Notebook on a minibinder for PRTRC system protein D

The most distinctive feature of this site is a phenylalanine in a target loop, next to a strand that offers another phenylalanine and a methionine. Around this greasy patch lie charged residues of both signs, so a binder here has to bring nonpolar surface and well-placed charge together. The target is PRTRC system protein D from Pseudomonadota, and the binder is a minibinder of 82 residues. Every structure and every effect on binding described here was computed by a prediction model; none was measured in a laboratory.

Target sequence: MAPIIRAIDVGFGNTKYVVASTPGKIDCAQFPSIAYFMFGDAAQDAMGTKRKTVAPHVDGLYYEVGPDVELASDRFRGRNLHDGFSETPEYRALLAGALHFMKVDRVDLLVLGLPVAQYVAKKAALEKLSGLTLDVGRKRKVSLGRVIAVAQPQGALFAYATQLGAPSSVAQGRSLVVDVGSRTFDWLVTHGMKVVTKMSDSVTRGVSDVLLAIAREIGRELKEDYRNLEAIDLALRSGKKLRAYQREYDLKRYDTIVQKVADQAVVAMVQSLDGKDQIENIVLVGGGAQLFRKAVKKHFPRHEIHEVNEPIYANVRGFQLLGELYAREKPDLAHELAGSATAATTATEARP

Starting binder: PRVIVYLDGKKYAEVEVALNKAKETPGLDGKYKVAVQLYKVDGKYYYRVLIGLPNSTKPKIAVEVEDPELEDEVEIKVKSVQ

The predicted pose of the binder on its target:
Amino acid sequence: MAPIIRAIDVGFGNTKYVVASTPGKIDCAQFPSIAYFMFGDAAQDAMGTKRKTVAPHVDGLYYEVGPDVELASDRFRGRNLHDGFSETPEYRALLAGALHFMKVDRVDLLVLGLPVAQYVAKKAALEKLSGLTLDVGRKRKVSLGRVIAVAQPQGALFAYATQLGAPSSVAQGRSLVVDVGSRTFDWLVTHGMKVVTKMSDSVTRGVSDVLLAIAREIGRELKEDYRNLEAIDLALRSGKKLRAYQREYDLKRYDTIVQKVADQAVVAMVQSLDGKDQIENIVLVGGGAQLFRKAVKKHFPRHEIHEVNEPIYANVRGFQLLGELYAREKPDLAHELAGSATAATTATEARP
Amino acid sequence: PRVIVYLDGKKYAEVEVALNKAKETPGLDGKYKVAVQLYKVDGKYYYRVLIGLPNSTKPKIAVEVEDPELEDEVEIKVKSVQ
Repeated sequence: MAPIIRAIDVGFGNTKYVVASTPGKIDCAQFPSIAYFMFGDAAQDAMGTKRKTVAPHVDGLYYEVGPDVELASDRFRGRNLHDGFSETPEYRALLAGALHFMKVDRVDLLVLGLPVAQYVAKKAALEKLSGLTLDVGRKRKVSLGRVIAVAQPQGALFAYATQLGAPSSVAQGRSLVVDVGSRTFDWLVTHGMKVVTKMSDSVTRGVSDVLLAIAREIGRELKEDYRNLEAIDLALRSGKKLRAYQREYDLKRYDTIVQKVADQAVVAMVQSLDGKDQIENIVLVGGGAQLFRKAVKKHFPRHEIHEVNEPIYANVRGFQLLGELYAREKPDLAHELAGSATAATTATEARP
Repeated sequence: PRVIVYLDGKKYAEVEVALNKAKETPGLDGKYKVAVQLYKVDGKYYYRVLIGLPNSTKPKIAVEVEDPELEDEVEIKVKSVQ
């Protein structure tokens, strides 16, 4: 029986996951990275609701997650533990939600991502999920075989290399992967597929900082506090004008503010590099890729800026491809993963 | 560790909670539920306290962890009940 291989990319803004993988097609889905905790009796009531959510049990509490989570009536949000996010019950609940919506009973190899800044410190702890069985809500459980953690932009690089079909420049050269997320701007420098940790980092300057800057300017013009970040985000993504109080705002008016915020993140990245001349590939991914592209090109005018299809899913597709490659190139391990629950308890160490 | 929840200066609930666990208990008067969860991030101890109270009841809520060396952060959430 072939091993079940899946991937999850838990970001601060959205949790992305692989629904199905067939030759030439990796189907992905996502939901907000929001987990509301509750009493057990409220979790029972939530199971009867019409909204598209589940309430996994994590270490004695229930956490509501899913596409419709923002419709929940009793909102208990935990602290924002940016640097420790992968160790929080909320993170575990988001993983459990993704596993629930995958509609599988086991995952023989699960590939997870960590932000570049957290990868070295958090990889081993996250991989201890290997061999566990998780409550995924609605009285379902999912058994995990081996869990492997990678740096999130490694996924994007692998997805890009696969999209090329002939990845010799990626395999032999230096690549810069720029991942623009909701709260962070992450970059990964590689030689071939190997991480150059000292030149790879992140800053807390993502899409939300751009949205806040625009909102403050709109608030100044309205002479009242304006905080509808979702409306701003939708208008930016669609290219349509923002409507507020029956007025239309062309968000191109705020391009200077947008570029100032984006530029600060790109400058931080440039300062971490030992030069630009050795970079052969620049790959721009993440939900904010379009928004930051101009700032990236400004600082890399002699480079092409490459994108992958559906850049919000680039990381998680790359994780899936890495997992499938790992299993194919290690046939003894793939056989073990497919055939034994006990192998998961002894397979705590990932093999590159 | 032992965790004590006070409403308006009076002990309302007391639980023993283990790391990476939570415990639910009714308050001492039997009216409302309390849950306490303990988890650890970067070596720091985080306690999450959830208590169900009516909207008409706005007591001062205090939480005491018996061993203060095992308390770094306490988060208190109140659920509105009928």

The loop phenylalanine is the target's F39, and its strand neighbors are F37 and M38. In the starting design, the binder's K33, A35 and L50 all lay against F39. The binder's R48 reached the target's Y63 and E90, while V41 and D42 sat near the target's helix residue E87. Each candidate below was built on the running best, which at first was this starting design.

The first candidate carried A35E + D42A. On strand 4, A35 rested on the target's F39. In the loop that follows, D42 made a backbone hydrogen bond to E87 and a salt bridge with K122, though its own negative charge lay close to E87. The pair was predicted to diminish binding greatly, and the running best was kept. The model gave no dependable placement for either new residue. A likely reason is that glutamate put a charge against an aromatic ring while alanine gave up the salt bridge; the two effects cannot be separated.

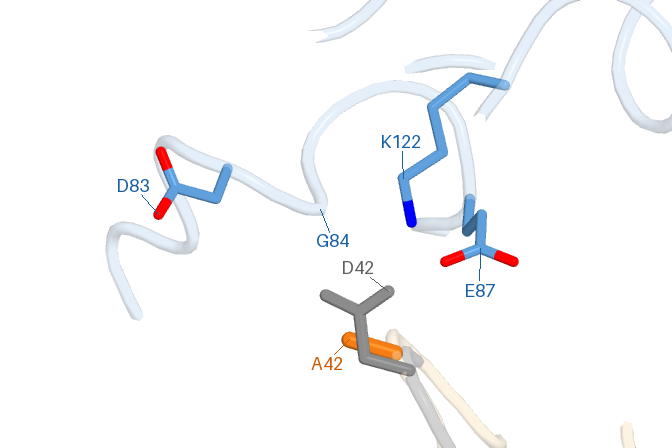
The replacement D42A near target residues D83, G84, E87 and K122, with the old side chain gray, the new one orange and the target blue, the variant laid onto the earlier design's pose. Only one of the repeated predictions is pictured each time, with dashes for its possible hydrogen bonds; only those that persist from model to model count as bonds in the text.

Next came K33W + V41L, both on strand 4. K33 lay along F39 and paired with the target's D41, and V41 nestled among L81, G84 and E87. Computed binding went down by a large margin, so neither replacement was carried forward. No reliable contacts were predicted for W33 or L41. Tryptophan cannot replace lysine's positive charge near D41, which may have contributed.

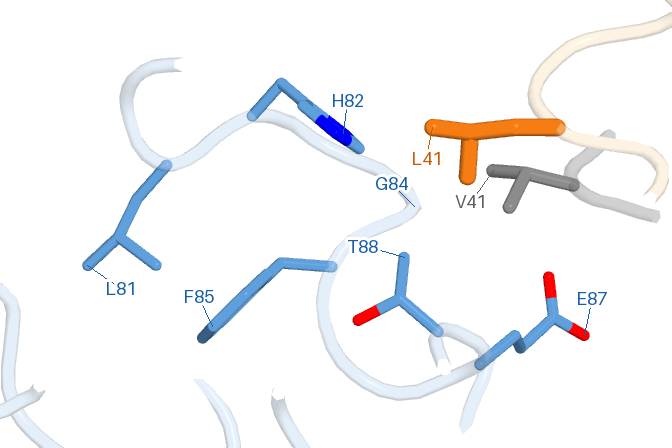
The replacement V41L near target residues L81, H82, G84, F85, E87 and T88.

The third candidate was L50T + K77E. L50, on strand 5, covered F37, M38 and F39. K77, on strand 7, lay on F37 and F76, and its side chain hydrogen-bonded to the backbone of the target's R77. Predicted binding was about level with the running best, which stayed in place. T50 kept only F37, and E77 kept only F76. The binder's A35 picked up F37, perhaps offsetting part of the loss, although Q37, Y46 and R48 each lost a contact too.

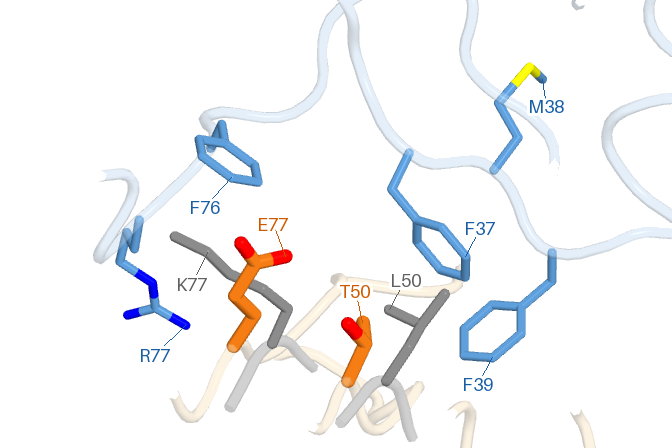
The replacements L50T and K77E near target residues F37, M38, F39, F76 and R77.

V41Y + R48M followed. V41 still sat by L81, G84 and E87, and R48, on strand 5, packed on F37, hydrogen-bonded to Y63 and formed a salt bridge with E90. This candidate was expected to be a far weaker binder, and the running best did not change. The model could not settle either new side chain. Methionine has no charge with which to answer E90, a plausible cost, though the bulk of Y41 may matter as well.

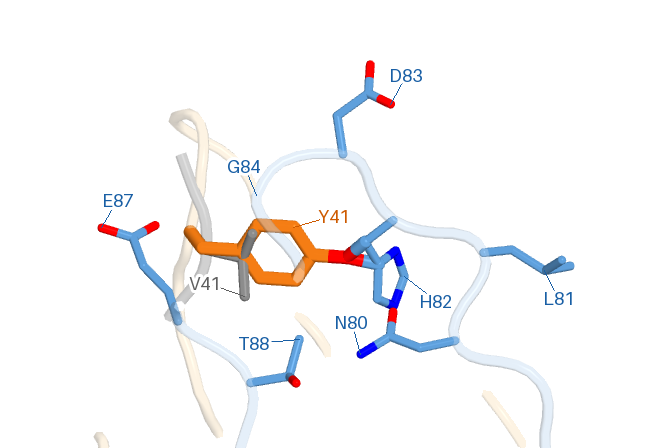
The replacement V41Y near target residues N80, L81, H82, D83, G84, E87 and T88.

E24D + D42Y changed two acidic residues. E24, on strand 3, touched F39 and hydrogen-bonded through its side chain to the backbone of G40; D42 had the E87 and K122 contacts already described. By the model, the pair was much less likely to bind, and it was set aside. Neither new residue had a trustworthy pose. Tyrosine lacks the negative charge that had paired with K122, which may explain part of the drop.

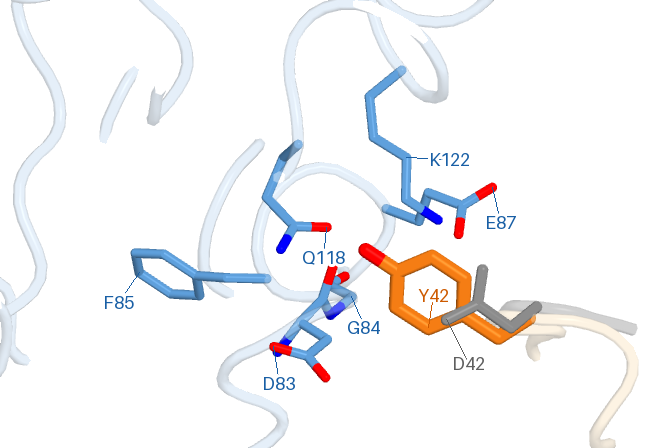
The replacement D42Y near target residues D83, G84, F85, E87, Q118 and K122, with the variant laid onto the earlier design's pose.

Three replacements came together in L28P + A35V + D42N. L28, in a loop, had no lasting contact with the target; A35 rested on F39; D42 was held by E87 and K122 while its charge sat near E87. Predicted binding was plainly stronger, and this candidate became the running best. V35 reached L61 as well as F39. N42 kept its backbone bond to E87, hydrogen-bonded to K122 and added a side-chain bond to the backbone of D83. Asparagine probably helps by easing the repulsion from E87 while staying polar, but the trial does not divide the credit. P28 still touched nothing, and E24 lost its contacts with F39 and G40.

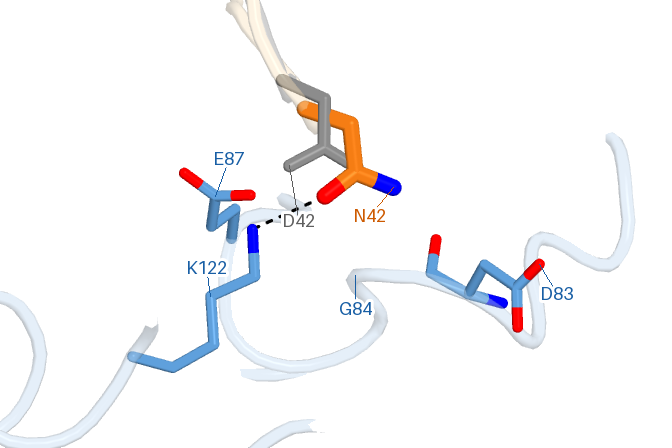
The replacement D42N near target residues D83, G84, E87 and K122.

On this new base, the next candidate was Q37L + L50N + E73D. Q37, on strand 4, hydrogen-bonded to Y63 and to the backbones of V58 and D59, and packed on L61 and P89. L50 covered F37, M38, F39, L61 and F76, and E73, on strand 7, paired with R79. The model predicted much weaker binding, and the earlier design was retained. None of the three new residues was placed with confidence. Leucine cannot make the side-chain hydrogen bonds of Q37, one possible cause among three changes.

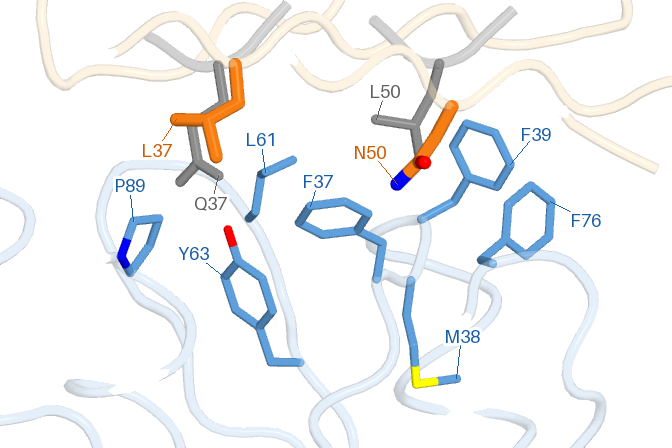
The replacements Q37L and L50N near target residues F37, M38, F39, L61, Y63, F76 and P89.

K33L + Y46N + R48E was then tried. K33 now touched only F39, Y46 lay on L81, and R48 held F37, L61, Y63 and E90. This trio was predicted to diminish binding severely and was dropped. The new contacts could not be read with any certainty. E48 would bring a negative charge toward the target's negative E90, a probable source of trouble, but the other two changes may share the blame.

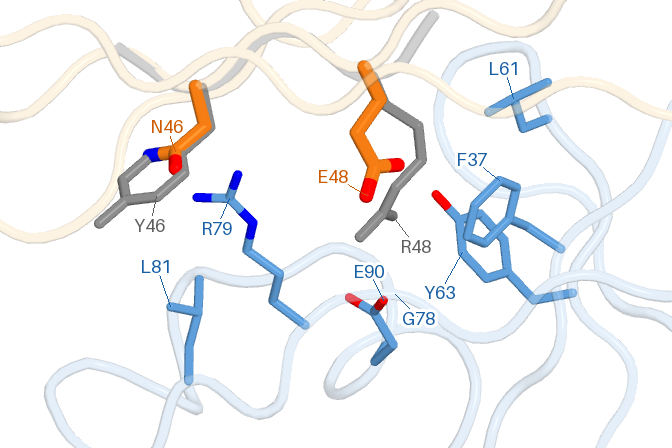
The replacements R48E and Y46N near target residues F37, L61, Y63, G78, R79, L81 and E90, with the variant laid onto the earlier design's pose.

K77M + V78Y altered neighbors on strand 7. K77 packed on F37 and F76 and bonded to the backbone of the target's R77, while V78 made only slight contact with F76. Computed binding held roughly steady, and the running best stayed. M77 kept both phenylalanines but not the hydrogen bond, and Y78 still just grazed F76. Methionine's nonpolar side chain may have made up for the lost polar contact.

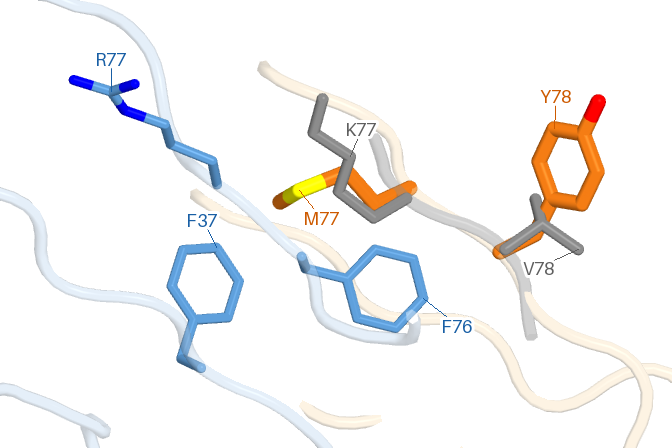
The replacements K77M and V78Y near target residues F37, F76 and R77.

The following candidate, K21Q + A22E, worked on strand 3. K21 had a marginal contact with D59; A22 shared a backbone-to-backbone hydrogen bond with D59 and packed on G60. By the model, this version was far less likely to bind, and it went no further. Neither replacement had a dependable pose. Glutamate is larger than alanine and would sit near D59 with the same charge, a reasonable suspect.

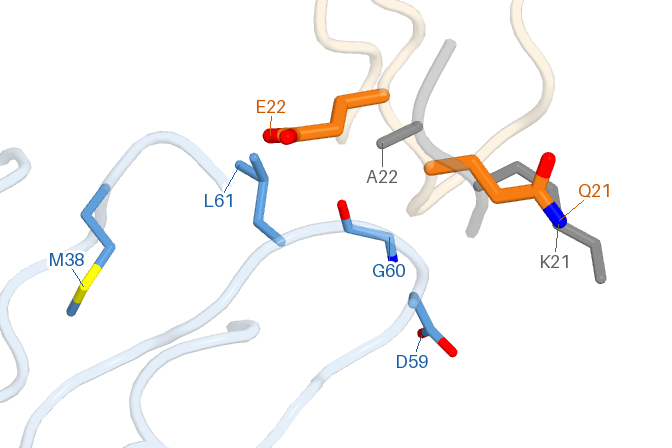
The replacements A22E and K21Q near target residues M38, D59, G60 and L61, with the variant laid onto the earlier design's pose.

A22V + N42Y + E73D tested three contact positions. A22 held D59 and G60, N42 linked D83, E87 and K122, and E73 paired with R79. The result was a weaker predicted binder, by a plain margin though not a collapse, and the running best remained. The pose shifted: V22 kept G60 but lost the bond to D59, Y42 only packed on D83, and D73 found no lasting partner. The shorter reach of aspartate may account for the lost R79 contact; the overall drop belongs to the set.

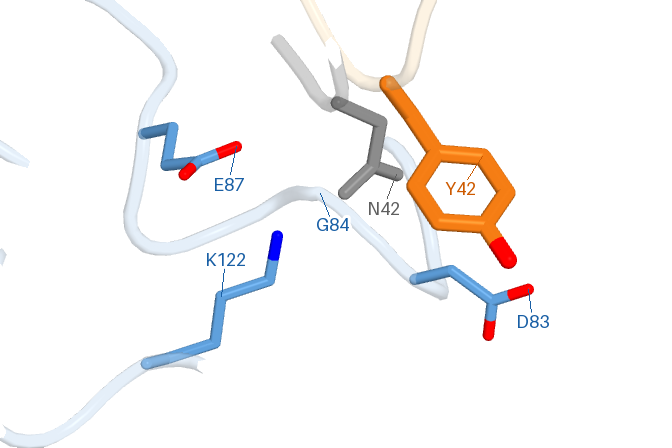
The replacement N42Y near target residues D83, G84, E87 and K122.

K33Y + L50M + G52R came next. K33 packed on F39, L50 covered F37, M38, F39, L61 and F76, and G52, on strand 5, brushed F39. Predicted binding was far weaker, leaving the running best untouched. No firm contacts emerged for the new residues. Arginine is much larger than glycine and might crowd the strand, but the contacts do not show which change did the harm.

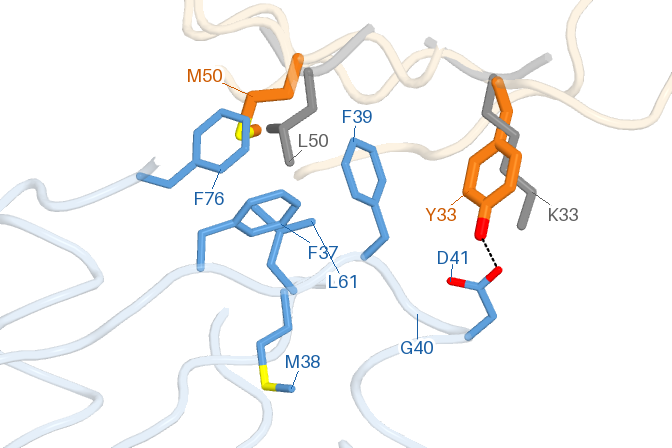
The replacements L50M and K33Y near target residues F37, M38, F39, G40, D41, L61 and F76.

K31E + K58V changed two loop lysines, neither of which had a steady target contact. The candidate was predicted to boost binding plainly and was carried forward as the running best. In a shifted pose, V58 packed on M38 and R75, V41 gained T88, Y46 moved from L81 to H82, and T57 formed a backbone-to-backbone hydrogen bond with F39. Valine suits M38 because both are nonpolar, and it removes a positive charge from near R75. E31 still touched nothing, so its share is unknown.

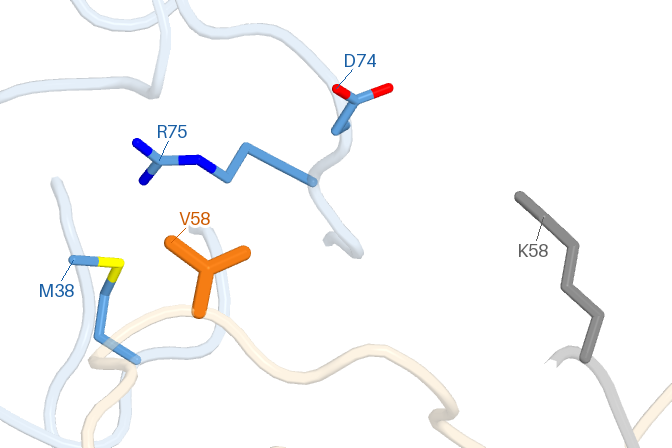
The replacement K58V near target residues M38, D74 and R75, with the old binder laid onto the new pose.

V35A + L50K returned to the phenylalanine patch. V35 packed on F39 and L61, and L50 on F37, F39 and L61. The model expected a much weaker binder, and the replacements were not kept. Neither side chain could be placed securely. Lysine would put a charge among nonpolar residues, and alanine offers less surface than valine; either could have hurt.

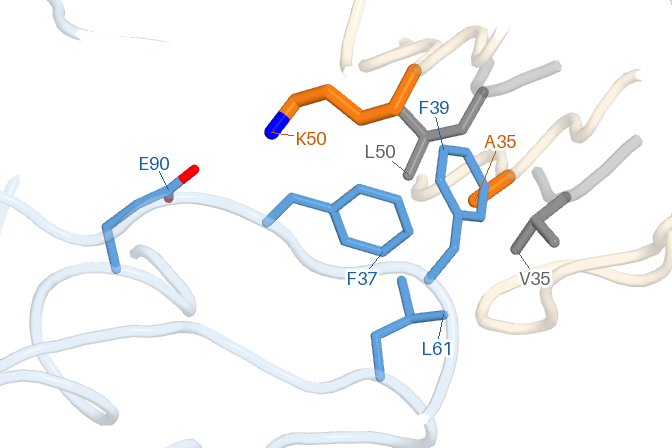
The replacements L50K and V35A near target residues F37, F39, L61 and E90.

R48Y + P59S was next. R48 packed on F37, hydrogen-bonded to Y63 and paired with E90; P59, in a loop, lay on F37 and F39. Computed binding went down sharply, and the earlier design stood. The new contacts were too uncertain to interpret. Tyrosine is aromatic but carries no positive charge for E90, which probably counted against it.

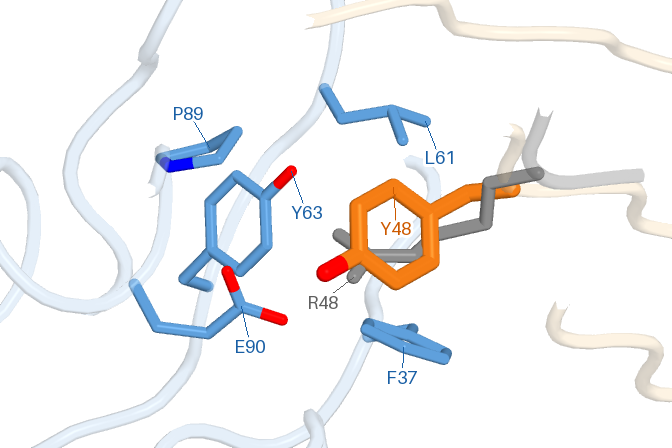
The replacement R48Y near target residues F37, L61, Y63, P89 and E90, with the variant laid onto the earlier design's pose.

A18E + V35A paired a loop residue without lasting target contact with the V35 that packed on F39 and L61. It was predicted to be a far weaker binder, so V35 remained in the running best. E18 made no contact either, while A35 kept F39 and lost L61. The pose moved, and T57 lost its bond to F39. The smaller side chain probably mattered, though the size of the drop is more than these contacts explain.

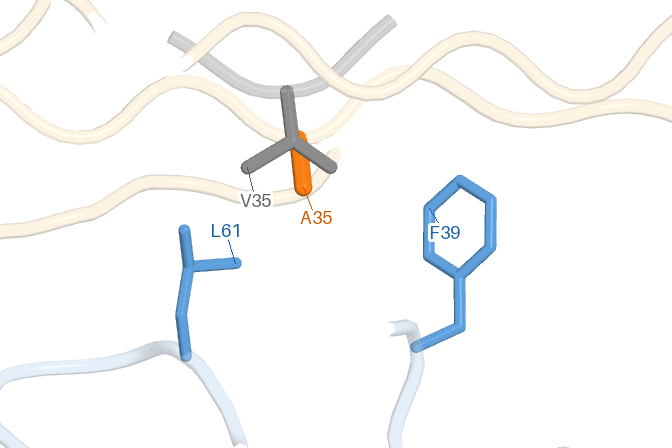
The replacement V35A near target residues F39 and L61.

N20H + V41D + R48K was the last candidate. N20 barely met D59, V41 packed on G84, E87 and T88, and R48 held F37, Y63 and E90. Predicted binding was much weaker, and the running best stood. H20 moved onto G84, E87 and T88, D41 lay near H82 with its charge close to D83, and K48 touched only F76. Like charges at D41 and D83 are a likely penalty, and K48 shows that positive charge alone did not preserve the E90 pairing.

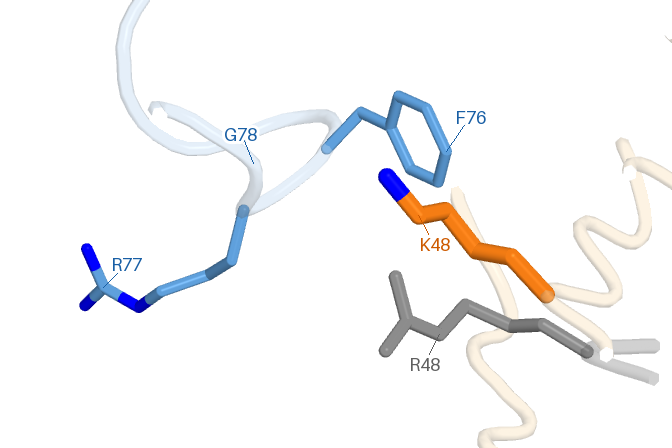
The replacement R48K near target residues F76, R77 and G78, with the old binder laid onto the new pose.

The overall best was therefore the design carrying L28P, A35V, D42N, K31E and K58V, predicted to bind far more strongly than the start.

Final binder: PRVIVYLDGKKYAEVEVALNKAKETPGPDGEYKVVVQLYKVNGKYYYRVLIGLPNSTVPKIAVEVEDPELEDEVEIKVKSVQ

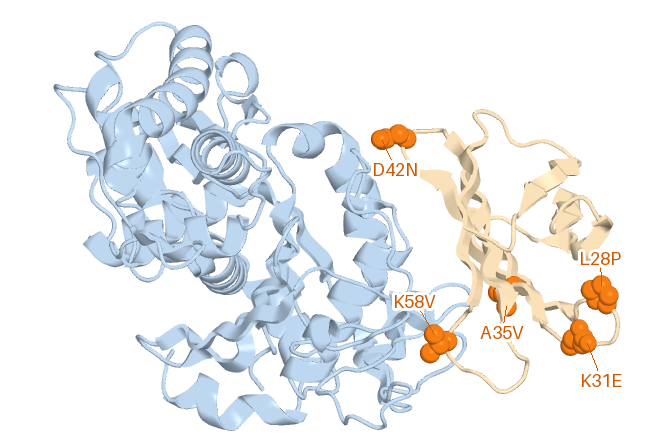
The whole final complex, with the target pale blue, the binder pale orange and the side chains that differ from the start shown as orange spheres.

For this target, the predictions favor a compact nonpolar face against F37, F39 and L61, edged by selected polar contacts. Binder position 35 seems to want valine: it arrived in a group that improved, and both groups that reversed it to alanine fell far. Position 58 favors a small nonpolar residue beside M38 and R75, not lysine. Position 48 looks best as arginine, reaching Y63 and E90; methionine, glutamate, tyrosine and lysine all appeared in much weaker candidates. Position 42 favors asparagine, neutral near E87 yet able to bond with K122, while alanine and tyrosine came with losses. At 41, valine is the safe choice, since leucine, tyrosine and aspartate all came with large drops. K33 and A22 are also best left alone. Position 50 is less clear: threonine was tolerated alongside K77E, but asparagine, methionine and lysine came in groups that failed. Position 77 looks forgiving. Because every candidate combined replacements, these remain leanings, not isolated effects.